# Substitutions in a minibinder against a Stappia response regulator

The target is a response regulator from Stappia.

Target sequence: MTARVLIVDDAITLTGFLKDLIEQDGYLVDTADTAGTARAALSAHPPDIVLLDAELPDGTGYALCQSMRGDPLSREIPVVMMSACSRAVDIEKGQALGADAHLAKPFTASELMSVVARLLTETPGLAGRANA

Starting binder sequence: MESEKIEKEIEEYKSTIKKYQKELKQSNGPMAKKFKKVIDKYKKELKKLEKKLKKEKKKEKKKGKTKKKN

Predicted complex (target, then binder):
């Protein structure tokens, strides 16, 4: 069973690097550059974890996280918020909306991969197991 | 215009490569191999973009020389 990661971030070149790096660890990686395309990806290829930029062209990552928690199909999927601002209010907002972790930009790829591995161990990806 | 799009993409690749080269220096053996593989891929893409920019600038320069006015 291979875990699936969804990266939601409009910084395409940087996101592409992260995708390639995460795939080296044996994950399947999808990317979305808007909240709209992220919602489509959640339906078409349910991920085991979502890496979610707080700022998106068509809304906020916080709004997407909140909508995921209201949908039975996605409410159990771990969410990592990625935010340029690490103020306590930004972290508290993500937690209140159901995010499982936060990464303050700039973060290292090693920090990202550590959080991904931790959350997948603690909150197994049911979508990958359901396909078996 | 085309050359400006290519220049912007080059800067994005350079910035990305620089960021992860710093992280590579701090990585251990197995992780360092992963970073190096992706960095090498990005360096190859950067070289392709730089060649494309040179070709596009030559094309734009030739158009400027054959135009008698602007």
């Amino acid at each position: 069973m291979t875990a699936r990661v969804l990266i939601v971030d409009d910084a395409i070149t940087l996101t592409g690097f992260l995708k390639d790096l995460i795939e080296q660890d044996g994950y399947l990686v999808d990317t979305a550059d808007t909240a709209g395309t992220a919602r489509a990806a959640l339906s078409a290829h349910p991920p085991d974890i979502v890496l979610l930029d707080a700022e998106l062209p068509d809304g906020t990552g916080y709004a997407l996280c909140q909508s995921m928690r209201g949908d039975p199909l996605s409410r159990e999927i771990p969410v990592v918020m990625m935010s340029a601002c690490s103020r306590a209010v930004d972290i508290e907002k993500g937690q209140a909306l159901g995010a499982d972790a936060h990464l303050a930009k700039p973060f290292t790829a090693s920090e990202l991969m550590s959080v991904v591995a931790r959350l997948l161990t603690e909150t197994p990806g049911l979508a990958g197991r359901a396909n078996a | 215009m085309e050359s400006e799009k290519i220049e912007k993409e080059i800067e994005e690749y350079k910035s990305t490569i620089k960021k992860y080269q710093k992280e590579l220096k701090q990585s251990n053996g197995p992780m360092a191999k992963k970073f190096k593989k992706v960095i090498d891929k990005y360096k190859k893409e950067l070289k392709k973009l730089e060649k494309k920019l040179k070709k596009e600038k030559k094309k734009e320069k030739k158009k400027g020389k054959t135009k008698k006015k602007n």

All structures and binding effects described here are inferred by computation, not observed in experiments.

## The first helix and the target loop

Variant 1. What happens when K19F puts an aromatic ring in place of a lysine in the binder's first helix?

Prediction: The variant is predicted to bind more tightly than the starting design. Lys19 touches target Leu14 and hydrogen-bonds to the backbone of target Phe107, whereas Phe19 lies against the target loop of Pro106, Phe107 and Thr108. The neighbouring binder Tyr20 leaves target Leu14, meets Thr108 and gains its own hydrogen bond to the Phe107 backbone. The ring probably suits this loop because it offers a broad nonpolar face, and the new contacts of Tyr20 may also help. K19F is carried forward.

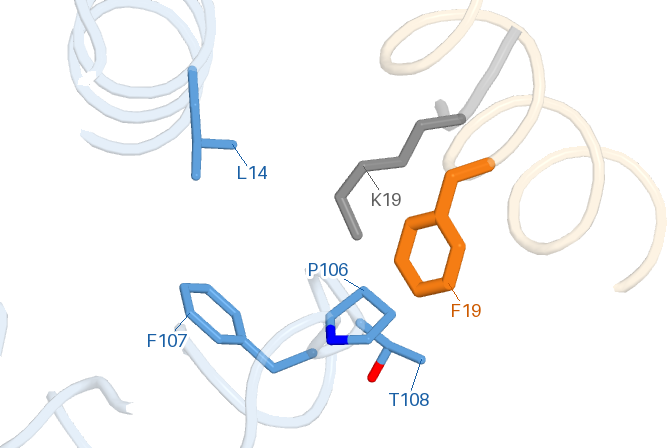
K19F, with the old side chain in gray, the new one in orange, and target Leu14, Pro106, Phe107 and Thr108 in blue. Dashes in these pictures mark polar contacts in a single prediction; the text follows the consensus of the predictions, so the two can differ.

Variant 2. What does K5R, an exchange of positive side chains early in the same helix, do?

Prediction: Predicted binding is essentially unchanged. Neither Lys5 nor Arg5 keeps a lasting contact with the target, so the exchange has little to act on. The binder retains Lys5.

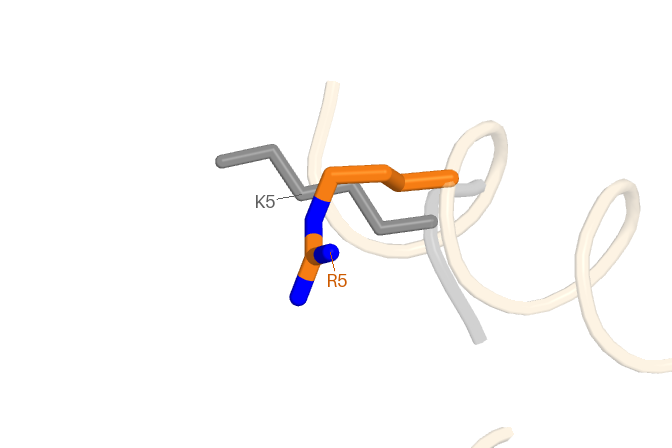
K5R, with no target residue near enough to draw.

Variant 3. How does the binder fare with a tryptophan in each helix, through F19W and I39W?

Prediction: It comes out far behind the best design so far in the prediction. Trp19 reaches target Leu14 and Lys105, gives up Thr108 and hydrogen-bonds to the Phe107 backbone, while binder Tyr20 loses its bond to that backbone. Trp39 touches target Phe17, as Ile39 does. The larger ring at position 19 may disturb Tyr20, but the loss cannot be assigned to either substitution alone. Neither is kept.

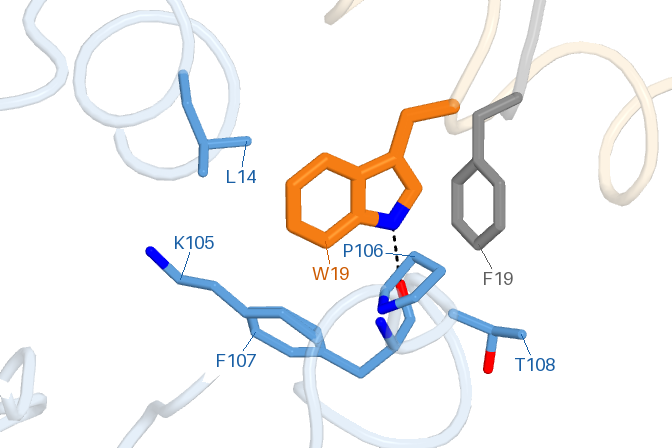
F19W beside target Leu14, Lys105, Pro106, Phe107 and Thr108.

Variant 4. What follows when Y20E replaces the binder's tyrosine with an acidic side chain?

Prediction: The substitution is predicted to destabilize the complex greatly. Tyr20 contacts target Phe17, Thr108 and Ala109 and bonds to the Phe107 backbone. Glu20 retains only the Phe17 contact, and binder Phe19 also loses touch with target Phe107 and Thr108. A carboxylate seems poorly suited to this largely nonpolar spot, and it cannot donate a hydrogen bond as the hydroxyl can. Tyr20 stays.

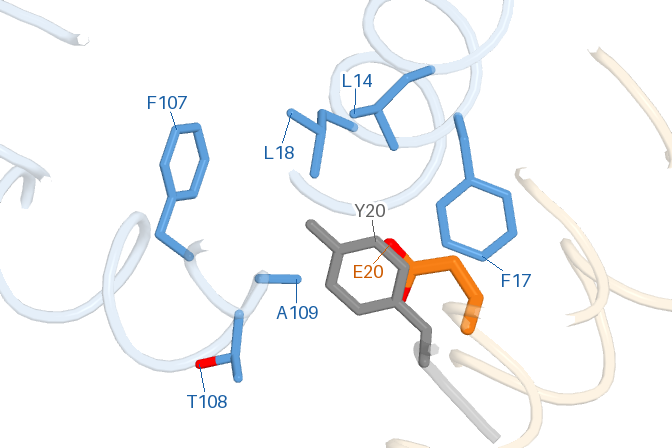
Y20E among target Leu14, Phe17, Leu18, Phe107, Thr108 and Ala109.

## Around target Thr13 and Phe17

Variant 5. What is the effect of reversing a charge in the binder's first helix with E12K?

Prediction: The predicted effect is negative. Glu12 both touches and hydrogen-bonds to target Thr13, while Lys12 only touches it. A new bond between binder Glu23 and target Ser110 does not make up the difference. Another positive charge on a lysine-rich binder may be unfavourable here, although the contacts do not establish the cause. Glu12 is retained.

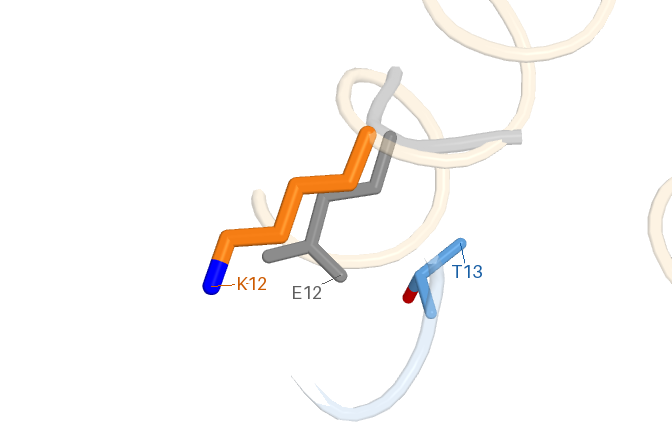
E12K next to target Thr13.

Variant 6. What comes of pairing T16I in the first helix with I39V in the second?

Prediction: The pair brings a predicted gain. Binder Thr16 touches only target Phe17, whereas Ile16 spans Thr13, Leu14 and Phe17. The smaller Val39 still reaches target Phe17, though binder Phe35 loses its contact with that ring. Better nonpolar coverage of the target helix is a plausible explanation, but neither substitution is tested alone. Both enter the best design so far.

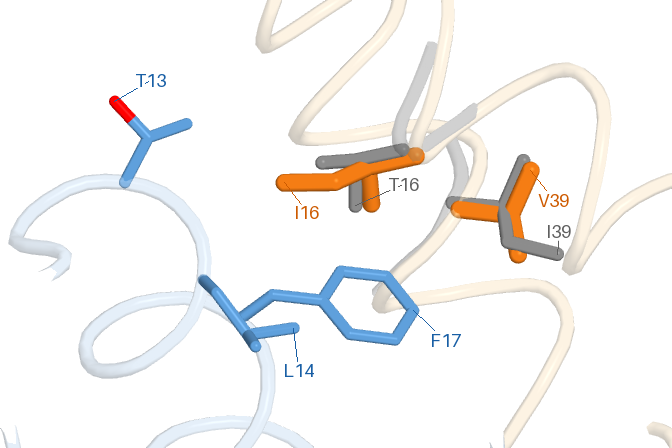
T16I and I39V with target Thr13, Leu14 and Phe17.

Variant 7. How does E12D, which shortens the side chain and keeps its negative charge, compare?

Prediction: It comes out about level in the prediction. Asp12 touches target Thr13 but lacks the hydrogen bond that Glu12 makes. Lys12 lacks the same bond and falls behind, which suggests that charge matters more here than the bond does. The binder keeps Glu12.

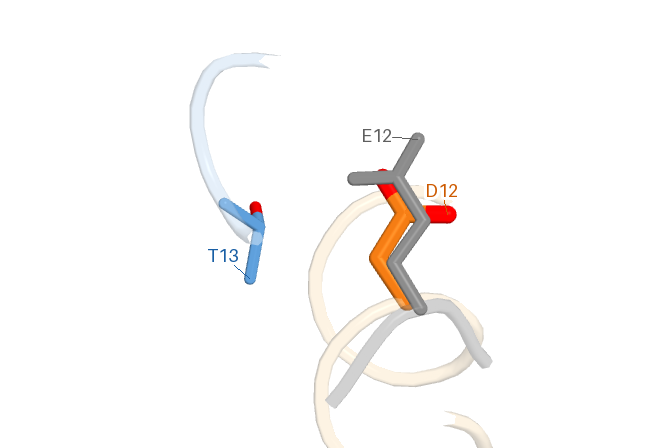
E12D beside target Thr13.

## The polar contacts of both helices

Variant 8. What happens when K34M places an uncharged side chain of similar length in the second helix?

Prediction: The variant is predicted to bind much more weakly. Binder Lys34 rests against target Gln24 and, in the starting design, also forms a salt bridge with target Asp25. With Met34 the binder has no reliable modelled position, so its contacts cannot be read. A positive charge may be needed beside this polar, acidic patch. Lys34 stays.

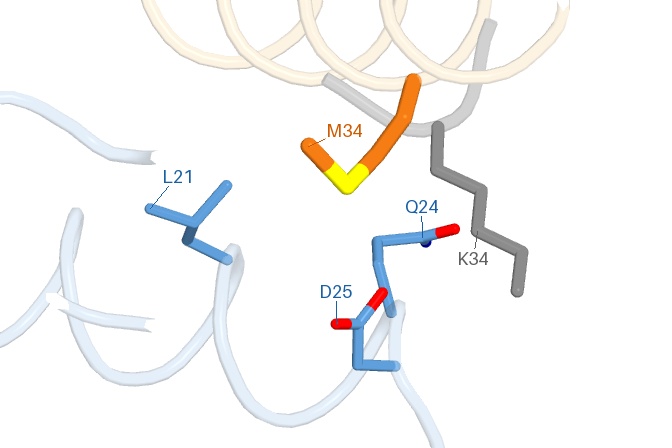
K34M overlaid on the earlier design's pose, near target Leu21, Gln24 and Asp25.

Variant 9. What is the combined effect of E23Q in the first helix and Y42L in the second?

Prediction: The result is a large predicted loss. Binder Glu23 hydrogen-bonds to the backbone of target Ala109 and Ser110, at the start of a helix, where a negative charge is generally welcome. Binder Tyr42 lies against target Phe17 and bonds to the backbone of Gly16 and Phe17. The substitutions remove the charge of one and the ring and hydroxyl of the other. Either could be responsible, and the modelled complex is too uncertain to show new contacts. Both are dropped.

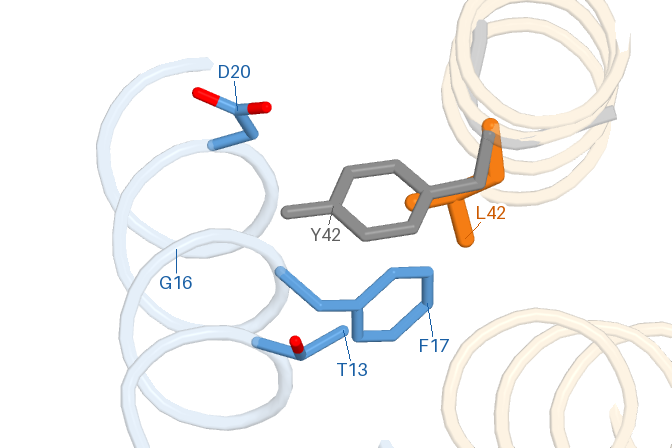
Y42L superimposed on the earlier design's pose, with target Thr13, Gly16, Phe17 and Asp20.

Variant 10. What if E23D puts a shorter acid at binder position 23?

Prediction: The predicted effect is roughly neutral. Asp23 keeps the contact with target Thr108 and the bond to the Ala109 backbone, but loses the Ser110 bond. Neither it nor binder Tyr20 now packs against Ala109. An acid that still reaches the start of this target helix appears sufficient. Glu23 remains in place.

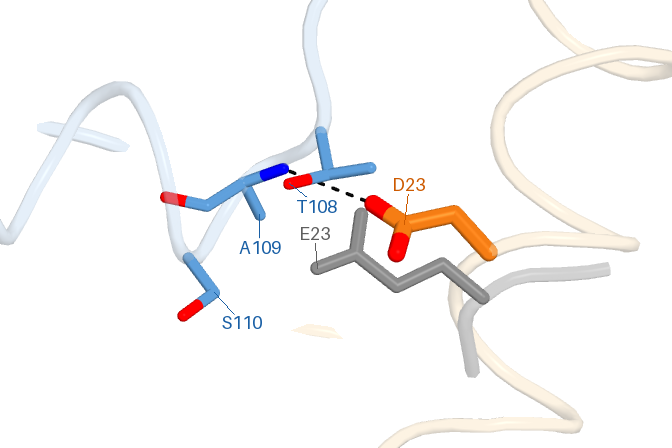
E23D with target Thr108, Ala109 and Ser110.

Variant 11. How does the complex respond to Y20F, which removes the tyrosine's hydroxyl?

Prediction: The predicted effect is strongly negative. Phe20 touches target Phe17, Thr108 and Ala109 just as Tyr20 does, but cannot hydrogen-bond to the Phe107 backbone. With the other contacts preserved, that bond is the likeliest explanation. Glu20 lacks it too, and a backbone group covered by the binder without a polar partner can be costly. Tyr20 is kept.

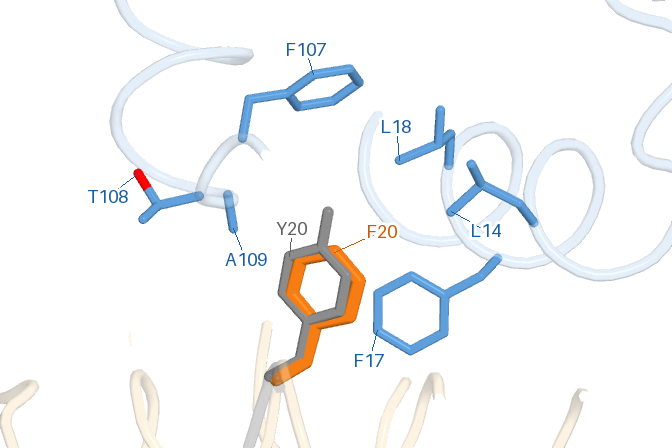
Y20F among target Leu14, Phe17, Leu18, Phe107, Thr108 and Ala109.

## The face of the second helix

Variant 12. What does V39Y, with its much larger side chain, do?

Prediction: Binding is predicted to stay about the same. Val39 sits against target Phe17, while Tyr39 only grazes it. Elsewhere, binder Val38 gains contact with target Leu21, and binder Tyr42 bonds to target Asp20. These changes may offset each other, and position 39 seems able to accommodate a ring without profiting from it. Val39 stays.

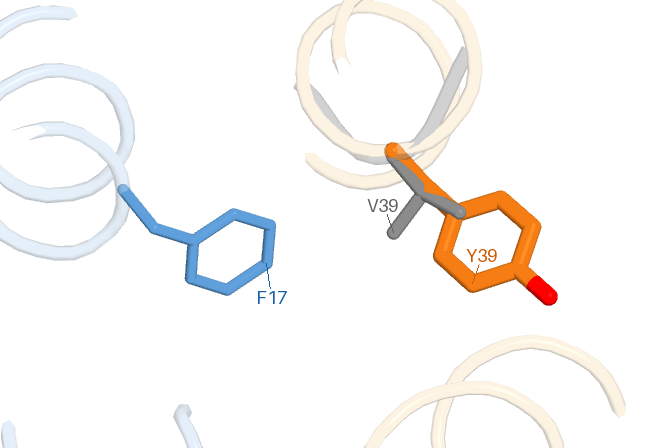
V39Y near target Phe17.

Variant 13. How does arginine compare with lysine in K34R?

Prediction: The two are about even in the prediction. Arg34 preserves the contact with target Gln24 and adds both a hydrogen bond to its backbone and a salt bridge with target Asp25. This fits a need for positive charge. The extra polar contacts may add little because water competes for them. Lys34 is retained.

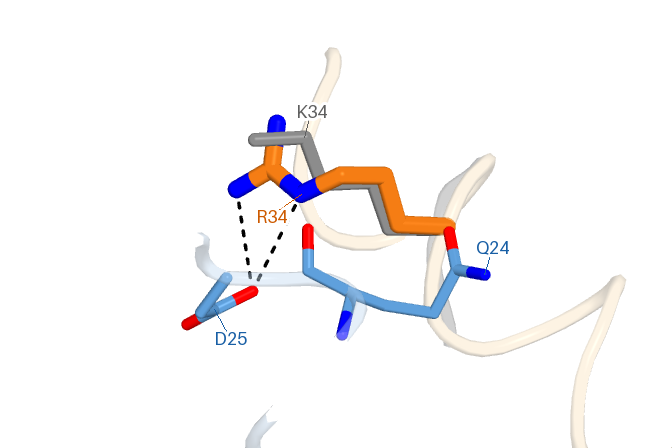
K34R beside target Gln24 and Asp25.

Variant 14. What happens when K34Y brings a polar aromatic side chain to that position?

Prediction: The variant falls far behind in the prediction. Lys34 meets target Gln24, but the Tyr34 binder cannot be placed on the target with any certainty. Methionine and tyrosine differ in shape yet both lack the charge that lysine and arginine share, which strengthens the inference that charge matters here. K34Y is discarded.

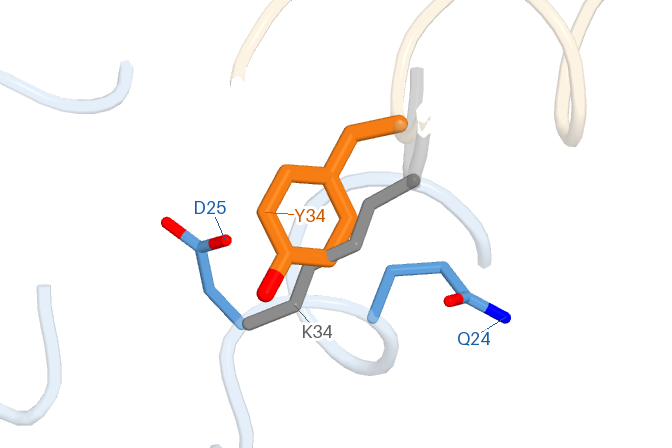
K34Y overlaid on the earlier design's pose, with target Gln24 and Asp25.

Variant 15. What results when F35I trades an aromatic ring for a smaller, branched side chain?

Prediction: The substitution is predicted to stabilize the complex. Phe35 touches target Leu21 and Ala109, and Ile35 only Ala109. However, binder Met31 now meets target Met113, and binder Lys34 forms a salt bridge with target Asp25, while binder Tyr42 loses its bond to the target Gly16 backbone. The smaller residue may let its neighbours settle closer to the target. F35I joins the best design so far.

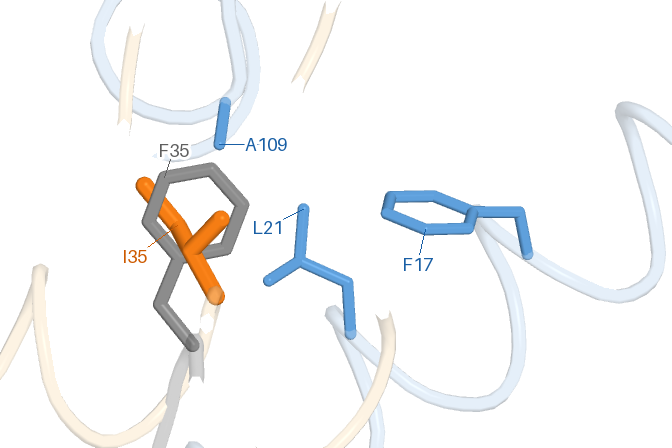
F35I with target Phe17, Leu21 and Ala109.

## The binder's outer regions and the Thr13 edge

Variant 16. What is the effect of N70P at the binder's C terminus?

Prediction: There is no appreciable predicted change. Neither Asn70 nor Pro70 has a persistent contact with the target, so proline's rigidity in this loop probably has no bearing on the interface. Asn70 stays.

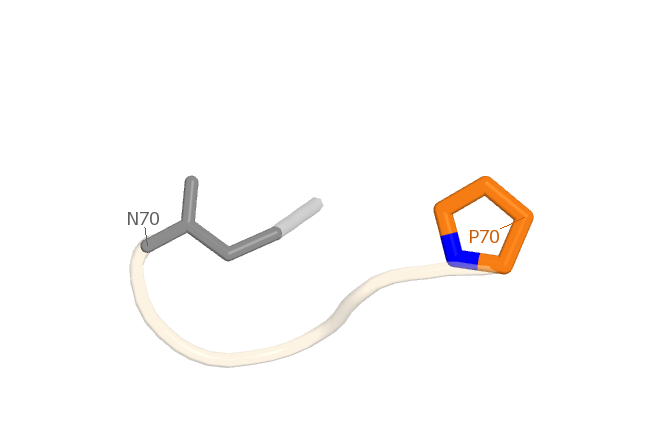
N70P, with the old binder overlaid on the new pose and no target residue close enough to draw.

Variant 17. What follows when I6V trims a nonpolar side chain in the first helix?

Prediction: The variant is predicted to bind about as tightly as the best design so far. Like position 5, binder position 6 makes no steady contact with the target before or after the substitution. Ile6 is retained.

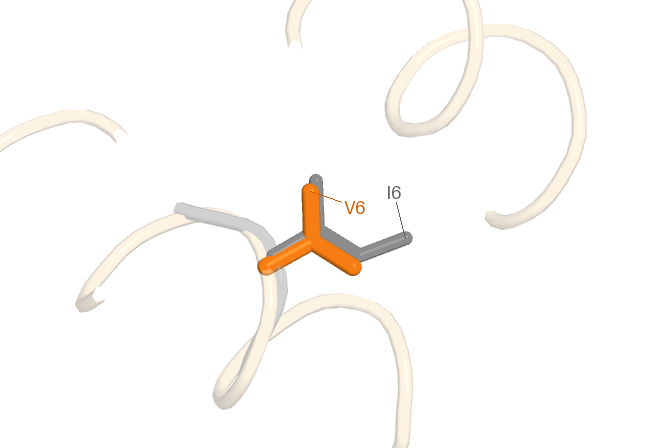
I6V, with no target residue within drawing range.

Variant 18. How does E12D fare now that the binder carries Ile35?

Prediction: The predicted effect is again about neutral. Asp12 still touches target Thr13 and still lacks the hydrogen bond of Glu12, supporting the view that either acid serves here. Glu12 remains.

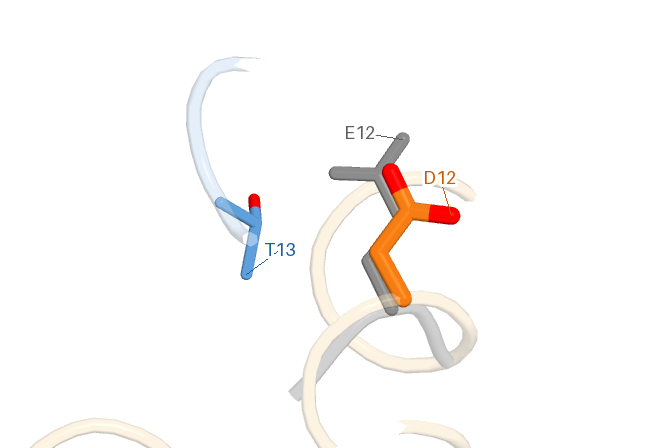
E12D next to target Thr13.

Variant 19. What does Y13H, which gives the binder a smaller and more polar ring, do?

Prediction: Modelled binding hardly moves. Binder Tyr13 and His13 both lie against target Thr13, so this contact does not appear to depend on tyrosine's size or hydroxyl. Tyr13 is kept.

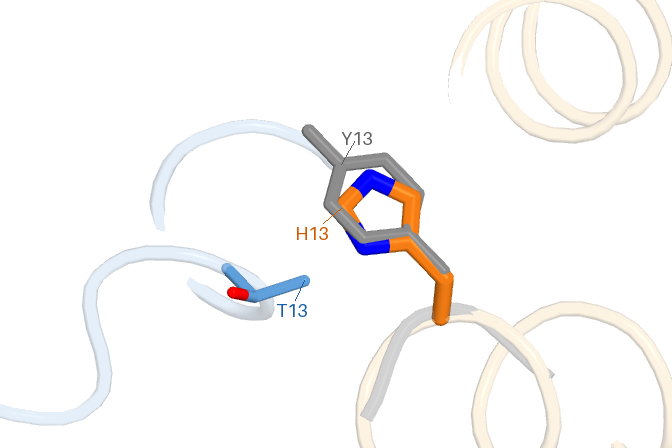
Y13H beside target Thr13.

## The whole interface

The best design overall is variant 15, which carries T16I, K19F, F35I and I39V and is predicted to bind much more tightly than the starting design.

Final binder sequence: MESEKIEKEIEEYKSIIKFYQKELKQSNGPMAKKIKKVVDKYKKELKKLEKKLKKEKKKEKKKGKTKKKN

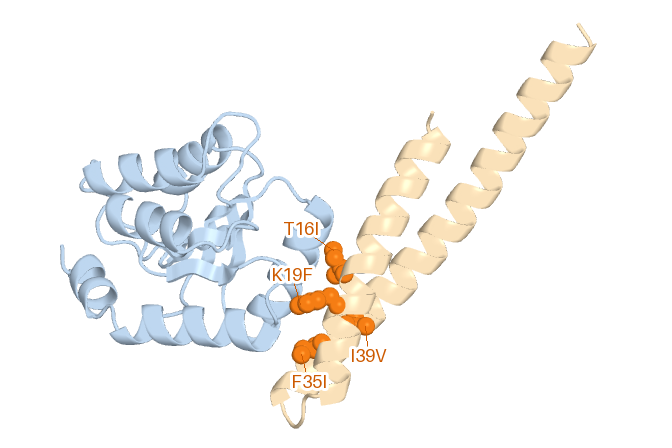
The final complex, with the target in pale blue, the binder in pale orange and the side chains that differ from the start as orange spheres.

The predictions favor a binder that covers target Leu14, Phe17 and the stretch from Pro106 to Ala109 with well-fitted, mostly nonpolar side chains. On the first helix, this means phenylalanine at position 19 and tyrosine at 20, whose hydroxyl reaches the target Phe107 backbone. Isoleucine at 16 and valine at 39 are favored as a pair, and isoleucine is preferred to phenylalanine at 35.

Around this core, the predictions favor an acid at binder position 12, beside target Thr13, and lysine or arginine at 34, facing target Gln24 and Asp25. Either acid serves at binder position 23, against the start of the target helix at Ala109. Binder positions 13 and 39 tolerate some variation, and the substitutions tried at 5, 6 and 70 make little difference.

The changes to avoid, according to the predictions, are removing the hydroxyl of binder Tyr20, putting an uncharged residue at 34 and placing lysine at 12. They also argue against paired tryptophans at 19 and 39, and against giving up the acid at 23 together with the tyrosine at 42.